Mutating a Helical Minibinder Against an RPAP2 Homolog

The starting design is a 64-residue minibinder with two helices. Its long first helix lies across a mostly helical surface of the target, the putative RNA polymerase II subunit B1 CTD phosphatase RPAP2 homolog from the melanogaster group, and its shorter second helix adds contacts near the binder's C terminus. All structures and binding outcomes described here are computed, not measured.

Target sequence: MTTEKGEQLRQQLIAAVVKKRAAIARAHEIVVRLLEPGIPEPEFLSLLCEIGPPNYSDIVDEREINKLCGYPLCSTVLENVPKQKYSISASKNKVYDITERKKFCSGYCFKASEYIKSQVPTSPLWLRDRETRPSFQLLPRNT

Starting design: MPRLSRASRRRARRYLRRFRRRQRRDDRRDDRRLDAFIELLERYVARGASAATIRRLIRAFQRQ

Backbone model:
Amino acid sequence: MTTEKGEQLRQQLIAAVVKKRAAIARAHEIVVRLLEPGIPEPEFLSLLCEIGPPNYSDIVDEREINKLCGYPLCSTVLENVPKQKYSISASKNKVYDITERKKFCSGYCFKASEYIKSQVPTSPLWLRDRETRPSFQLLPRNT
Amino acid sequence: MPRLSRASRRRARRYLRRFRRRQRRDDRRDDRRLDAFIELLERYVARGASAATIRRLIRAFQRQ
């Protein structure tokens, strides 16, 4: 009786650990999926609830390595990317950190990427099945 | 959909291999944490801890 109840508890805890592992592995598979250009918008939005902000950062960084715009909905190839991390404006007497901006083909894609990244949930991936799913909003284009 | 170049597919595989290597290390650590937590729960039960206390401990463990 006690041994059988103890074994049932152990199996529940093992299942919880397995669920955590599967959720983390799934998030990294999504990173790989979003390295590809041309993902449909509905598919992109459906995947955001299964990743966290570090996974999103991985997508942007790995896309830059592949010379793609960091915004996952964009298929533009990055060309003439600055190698420096800072840009200096003598006329404005300011130094600009362009580390993140240079990962995108345009100011729109940079802003759109930051906009959607801010909406990615921060809760543990393996506990999200009990959470209210966010209504993700894309940054509008001015056209 | 345009498919990735051979180099891009190779980078995707390298990314996954790096993640899976980290995951195996993390899995071993999580297994040790599970064993230690089960021993902790057994001590609480042996000392007459309430069902509410046990449930709180399990919920805290699952958030890690």

The binder's Tyr15 sits among target His28, Val31, Val32, Asp58 and Glu62. Binder Asp27, Asp30 and Asp31 form salt bridges with target Lys20 and Arg21, while binder Leu34, Phe37 and Phe61 gather around target Leu13. Each mutant is compared with the parent sequence, the best design up to that point, which changes only when a mutant improves on it.

The first mutant is A12Q+F61M+Q62P. Binder Ala12 grazes target Val32, Phe61 rests on target Leu13 and Val17, and Gln62 makes a backbone hydrogen bond with target Trp126. The predicted annotation is strongly affinity-reducing. No reliable bound arrangement emerges. Proline may disrupt the second helix, but the three effects cannot be separated.

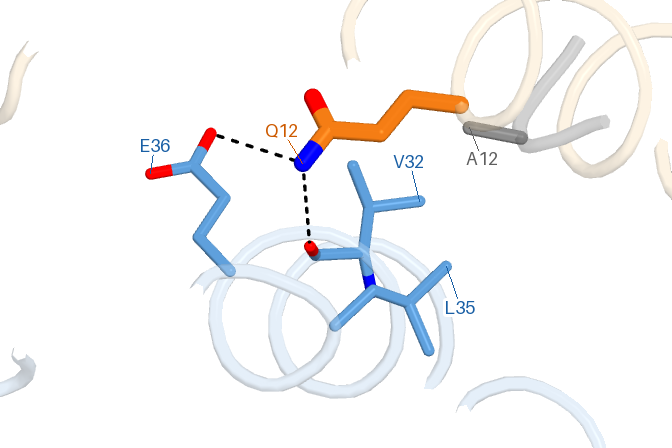
A12Q beside target Val32, Leu35 and Glu36, with the old side chain gray, the new one orange and target residues blue. Throughout, dashed lines are the polar contacts of just the one model drawn; the text follows the consensus of the predictions, so the two can differ.

D30L replaces the binder aspartate that pairs with target Lys20. There is reason to expect that it makes binding weaker. The leucine reaches target Val17, and new polar contacts appear elsewhere, but these apparently do not repay the lost salt bridge.

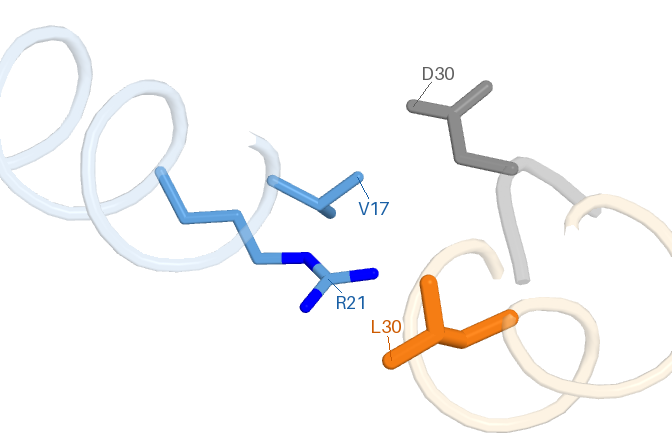
D30L near target Val17 and Arg21, with the old binder superimposed on the new pose.

In M1P+L34F, binder Met1 has no lasting contact, and Leu34 lies against target Leu13 and Ile14. For this binder, the pair is predicted to hinder binding. Pro1 only brushes target Gly38. Phe34 keeps the leucine's partners, but binder Asp30 loses its salt bridge, perhaps because the larger ring displaces the helix.

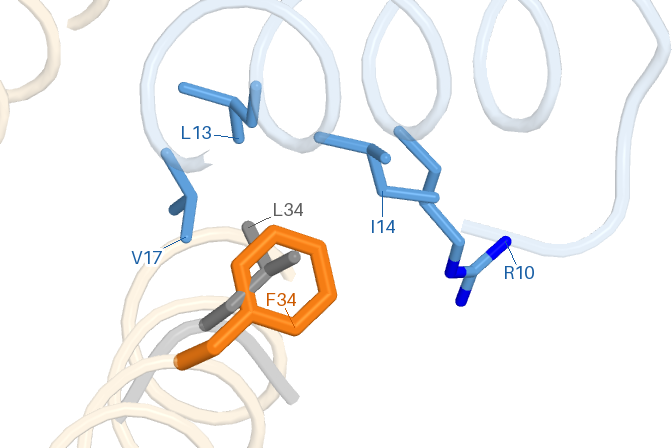
L34F with target Arg10, Leu13, Ile14 and Val17.

L34E+Q62I alters the same binder leucine and the glutamine bonded to target Trp126. The computed annotation is strongly affinity-reducing. Glu34 trades its hydrophobic partners for target Val17 and Arg21, while Ile62 keeps the backbone bond and touches target Ala16. Binder Asp30 loses target Lys20, and Phe61 loses target Val17. A charge probably suits the nonpolar site at position 34 poorly, although either mutation could be responsible.

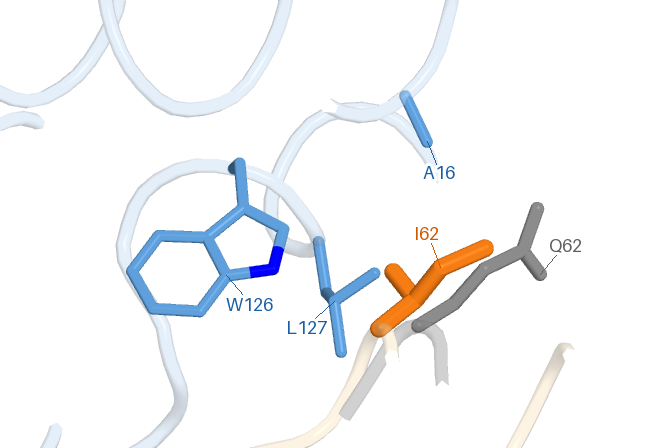
Q62I with target Ala16, Trp126 and Leu127.

In L4I+Q23D, binder Leu4 rests on target Glu36, and Gln23 skims target Arg21 and Ile24. Binding is expected to be neither stronger nor weaker. Ile4 finds no steady partner and Asp23 hardly reaches target His28. New salt bridges from binder Arg14 and Arg18 to target Glu62 and Asp58, respectively, bring no evident net gain.

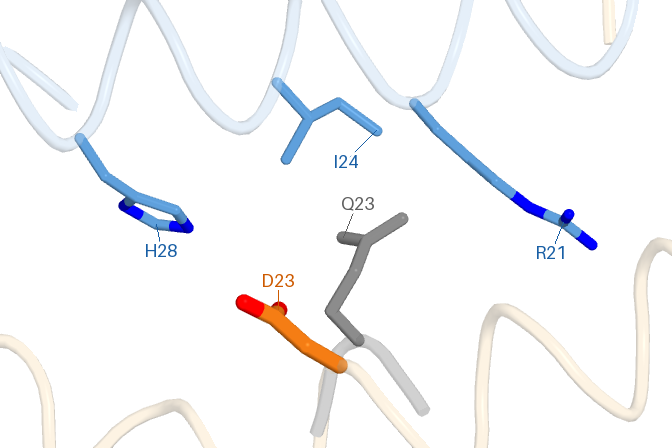
Q23D with target Arg21, Ile24 and His28.

D35A removes a binder carboxylate that has no consistent target contact. For this binder, the mutation is predicted to be binding-neutral. The alanine also stays clear of the target, which likely explains the tolerance.

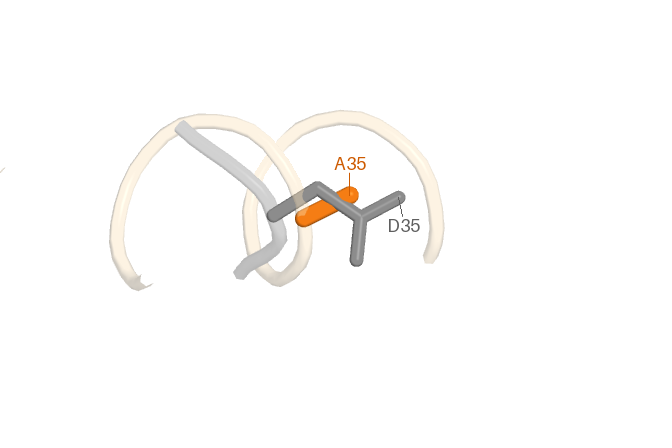
D35A, with no target residue close enough to be drawn.

E42Y replaces a binder glutamate that only grazes target Arg10. Its predicted annotation is affinity-neutral. The tyrosine lies against target Met1, a contact at the chain's end that seems to add little.

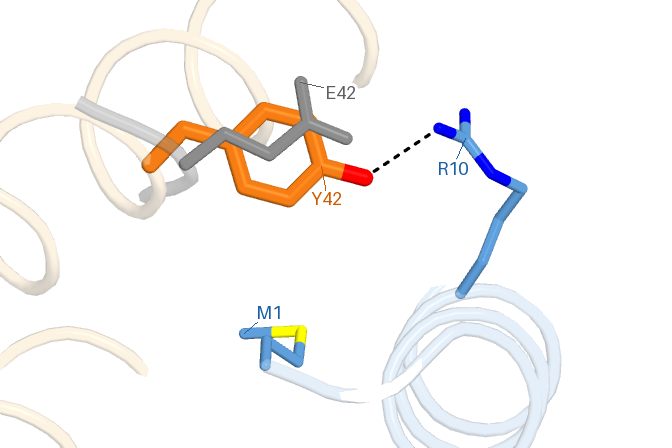
E42Y with target Met1 and Arg10.

Y15E+L34K+Q62F changes three binder contacts: Tyr15, hydrogen-bonded to target His28 and Asp58; Leu34, on target Leu13 and Ile14; and Gln62, at target Trp126. There is reason to expect much weaker binding. The model cannot place this mutant with confidence. Glu15 would face two target acids and Lys34 a hydrophobic patch, so there are several plausible causes.

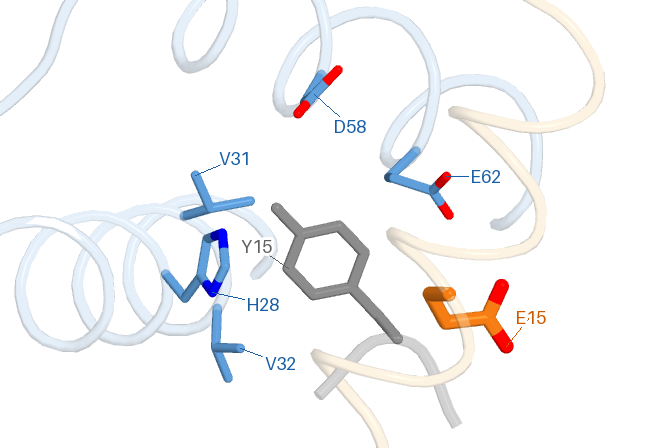
Y15E with target His28, Val31, Val32, Asp58 and Glu62.

R3N+L4I changes binder Arg3, which has no steady partner, and Leu4, which touches target Glu36. For this binder, the pair is predicted to help binding, and it enters the parent sequence. Asn3 stays free, while Ile4 settles against target Pro37, Leu68 and Val77. Binder Ser8 gains hydrogen bonds to target Asn66 and the backbone of Leu35. The N-terminal end seems better seated, but L4I brought no gain alongside Q23D, so it cannot take sole credit.

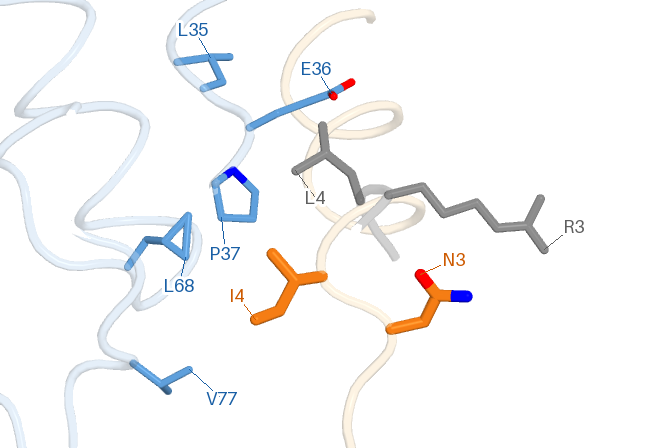
L4I and R3N with target Leu35, Glu36, Pro37, Leu68 and Val77.

Q62F alone replaces the binder glutamine, which now touches target Ala16 as well as Trp126. The computed annotation is strongly affinity-reducing. The ring lies on target Leu13 and Ala16, and the bond to Trp126 disappears. Binder Phe61 loses target Leu13 and Val17, and Asp30 loses its salt bridge. The new ring appears to compete with its neighbor for the same surface.

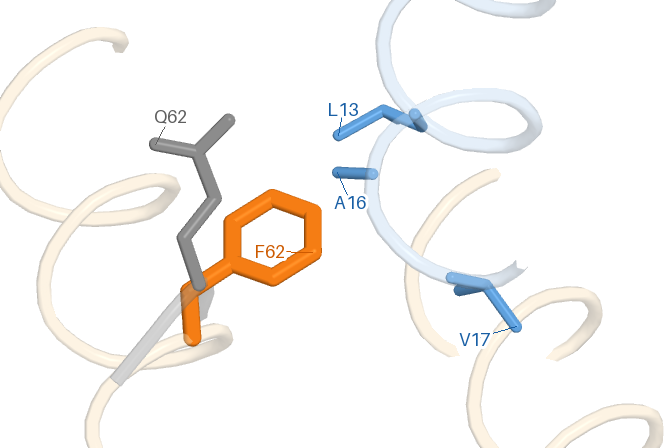
Q62F with target Leu13, Ala16 and Val17.

S8I removes the binder serine that bonds to target Leu35 and Asn66 and touches Glu36. There is reason to expect stronger binding, and the mutation joins the parent sequence. Ile8 presses against target Leu35 and Glu36, and binder Leu16 gains target His28, though Ile4 and Tyr15 give up some contacts. Burying nonpolar surface is probably worth more here than hydrogen bonds that water can also supply.

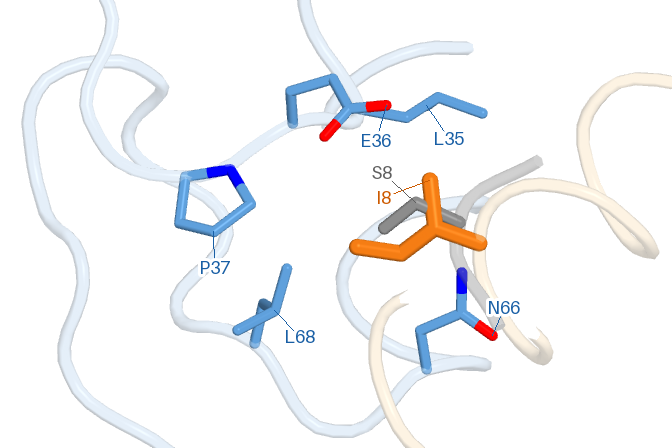
S8I with target Leu35, Glu36, Pro37, Asn66 and Leu68.

In A12H+D27T+R55Q, binder Ala12 sits on target Val32, Asp27 pairs with target Arg21, and Arg55 has no regular contact. For this binder, the combination is predicted to hinder binding severely. His12 stays on Val32 and Gln55 remains free, but Thr27 scarcely reaches Arg21, and binder Asp30 loses target Lys20. Losing both salt bridges is a likely part of the cost.

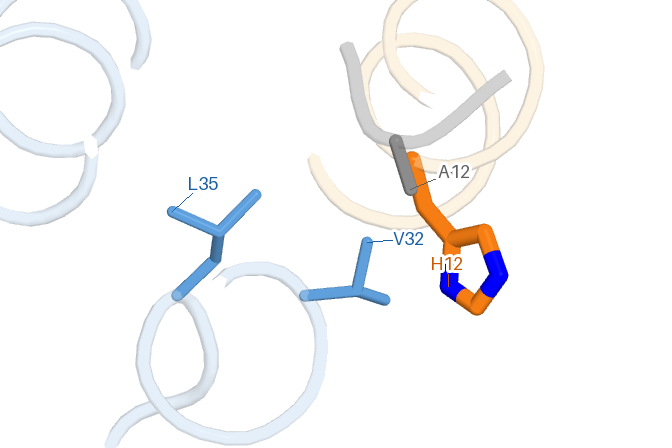
A12H with target Val32 and Leu35.

R11H+D27E+E42D changes binder Arg11, which pairs with target Glu62 and touches Ile65 and Asn66; Asp27, at target Arg21; and Glu42, now against target Met1. The predicted annotation is affinity-reducing. His11 and Asp42 keep their partners, with a hydrogen bond replacing the salt bridge at position 11. Glu27 still touches Arg21, but neither it nor binder Asp30 forms a salt bridge, and Leu34 loses target Ile14. The longer acid may fit this site poorly, though its effect is not isolated.

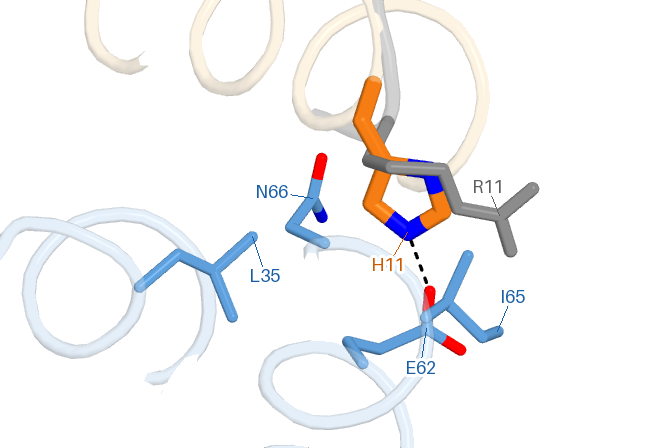
R11H with target Leu35, Glu62, Ile65 and Asn66.

Y15H shrinks the binder ring that contacts target His28, Val31, Asp58 and Glu62. Binding is expected to be weaker. Histidine hydrogen-bonds to His28 and touches Val31 and Asp58, but loses Glu62 and the hydrogen bond to Asp58. Tyrosine's length and hydroxyl probably let it span this mixed polar and nonpolar site.

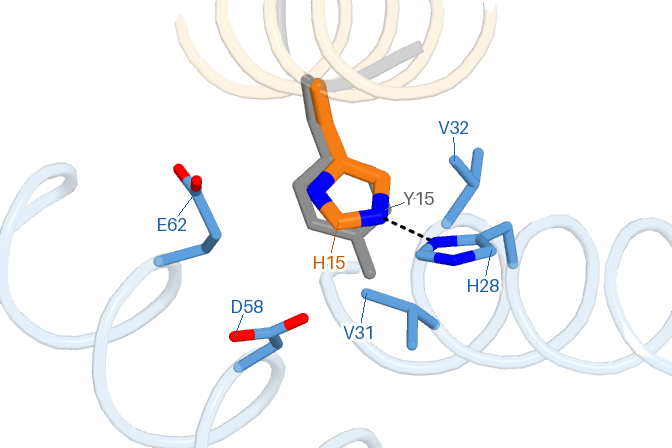
Y15H with target His28, Val31, Val32, Asp58 and Glu62.

In F37T+A51E+I58V, binder Phe37 rests on target Leu13, Ala51 has no steady partner, and Ile58 skims target Leu9, Gln12 and Leu13. For this binder, the set is predicted to help binding, and all three enter the parent sequence. Thr37 and Val58 both fit against Leu13, and Glu51 pairs with target Lys5. Binder Ile54 gains target Leu9, and Phe61 gains target Ala16. Smaller side chains may let the second helix approach more closely, but the new salt bridge could matter as much.

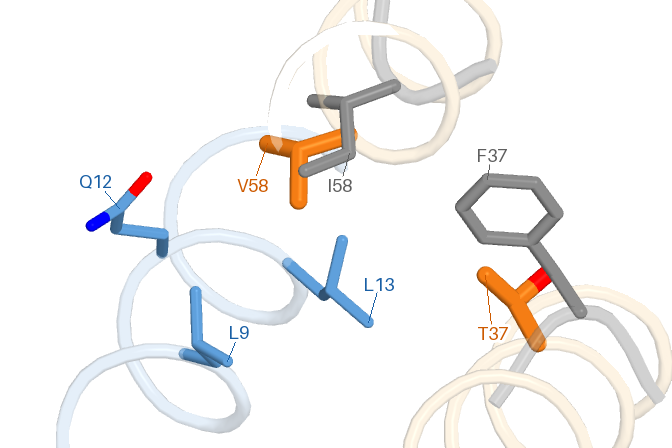
I58V and F37T with target Leu9, Gln12 and Leu13.

R63E reverses the charge of a binder residue lying on target Leu127. The computed annotation is affinity-neutral. Glutamate keeps the contact, which suggests that it depends on the side chain's carbon stem rather than its charge.

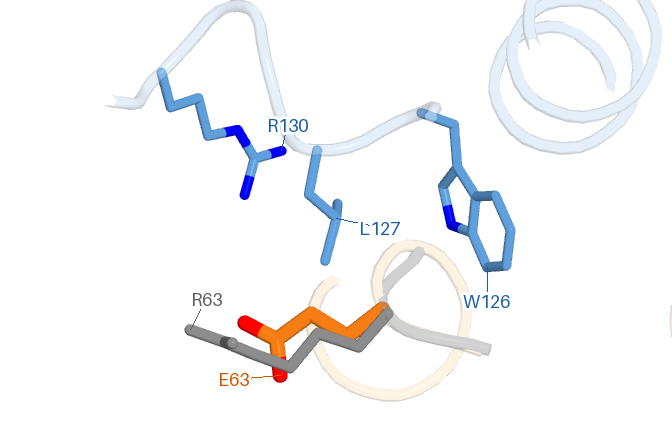
R63E with target Trp126, Leu127 and Arg130.

R11E+R63E combines that reversal with another at binder Arg11, a salt-bridge partner of target Glu62. There is reason to expect binding that is neither stronger nor weaker. Glu11 still lies against target Glu62 and Ile65 despite the like charge, and binder Tyr15 and Val58 gain target Val32 and Gln12, respectively. The salt bridge seems dispensable, or else those gains offset its loss.

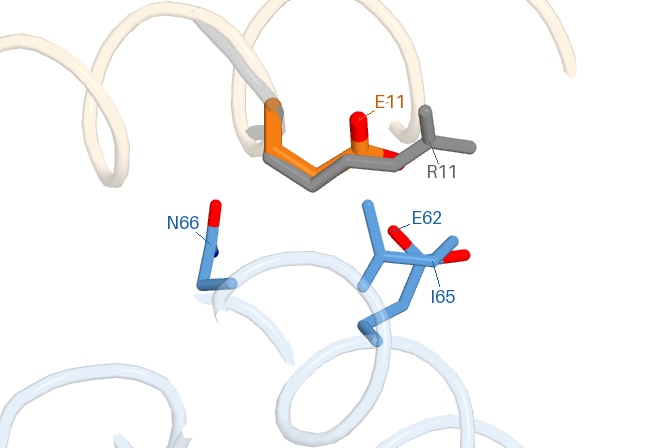
R11E with target Glu62, Ile65 and Asn66.

F19L+D27Y+L41E changes binder Phe19, on target Ile24, Ala25 and His28; Asp27, paired with target Arg21; and Leu41, on target Leu13. For this binder, the combination is predicted to hinder binding. Leu19 keeps only His28, Tyr27 touches Arg21 without a salt bridge, and Glu41 shifts to target Leu9. Binder Tyr15 and Leu16 also lose packing with His28. Any of these losses could contribute.

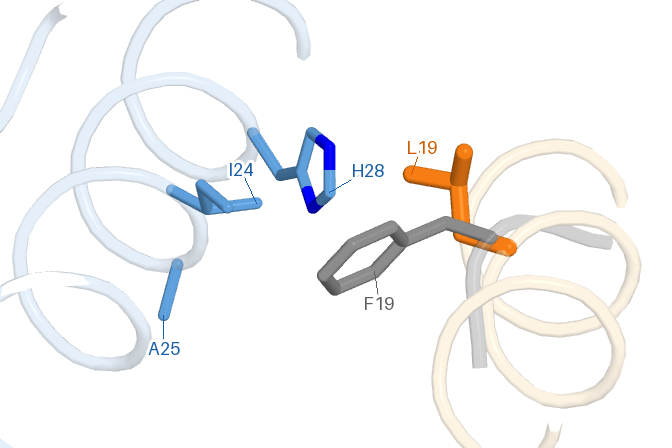
F19L with target Ile24, Ala25 and His28.

A12H alone enlarges the binder alanine that faces target Val32. Its predicted annotation is affinity-reducing. The histidine touches target Val32, Leu35 and Glu36 and bonds to the Val32 backbone, while binder Leu16 loses target His28. The added contacts do not explain the decline; the ring may be too bulky for a close approach.

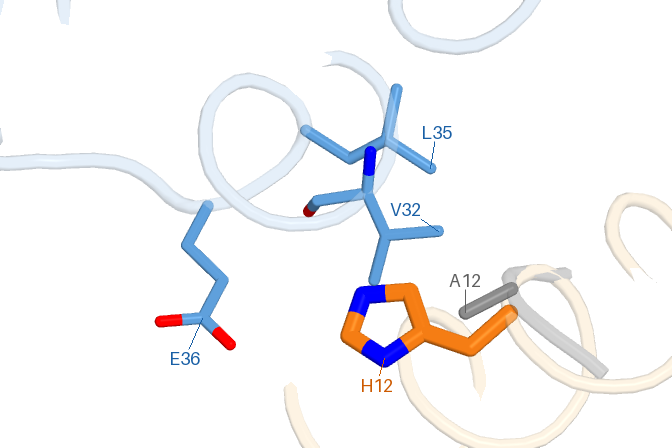
A12H with target Val32, Leu35 and Glu36.

The best design overall carries R3N+L4I+S8I+F37T+A51E+I58V. It has a confidently modelled interface and is predicted to bind far better than the starting design.

Final design: MPNISRAIRRRARRYLRRFRRRQRRDDRRDDRRLDATIELLERYVARGASEATIRRLVRAFQRQ

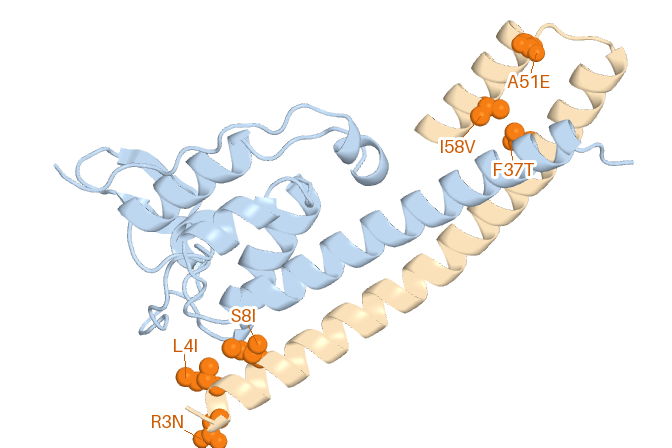
The final complex, with the target pale blue, the binder pale orange and side chains that differ from the start as orange spheres.

The predictions favor a binder that covers three regions of this target. Around target His28, Val32 and Leu35, they favor binder Ile8, a small Ala12 and a Tyr15 that reaches target Asp58, with Leu16 and Phe19 alongside. At target Lys20 and Arg21, they favor short acids at binder positions 27 and 30, supported by Asp31; every mutant that loses the Asp30 salt bridge fares worse. Around target Leu13, they favor binder Leu34, Leu41 and Phe61, with compact Thr37 and Val58 and an acidic Glu51 for target Lys5, those last three tested only together.

Binder Gln62 is best retained, since phenylalanine alone is very costly in the predictions and proline and isoleucine appear only in much poorer mutants. The results also argue against histidine at binder positions 12 and 15 and, less directly, against charge or extra bulk at 34. Binder positions 35, 42 and 63 tolerate the single mutations tried, and position 11 appears not to need its positive charge.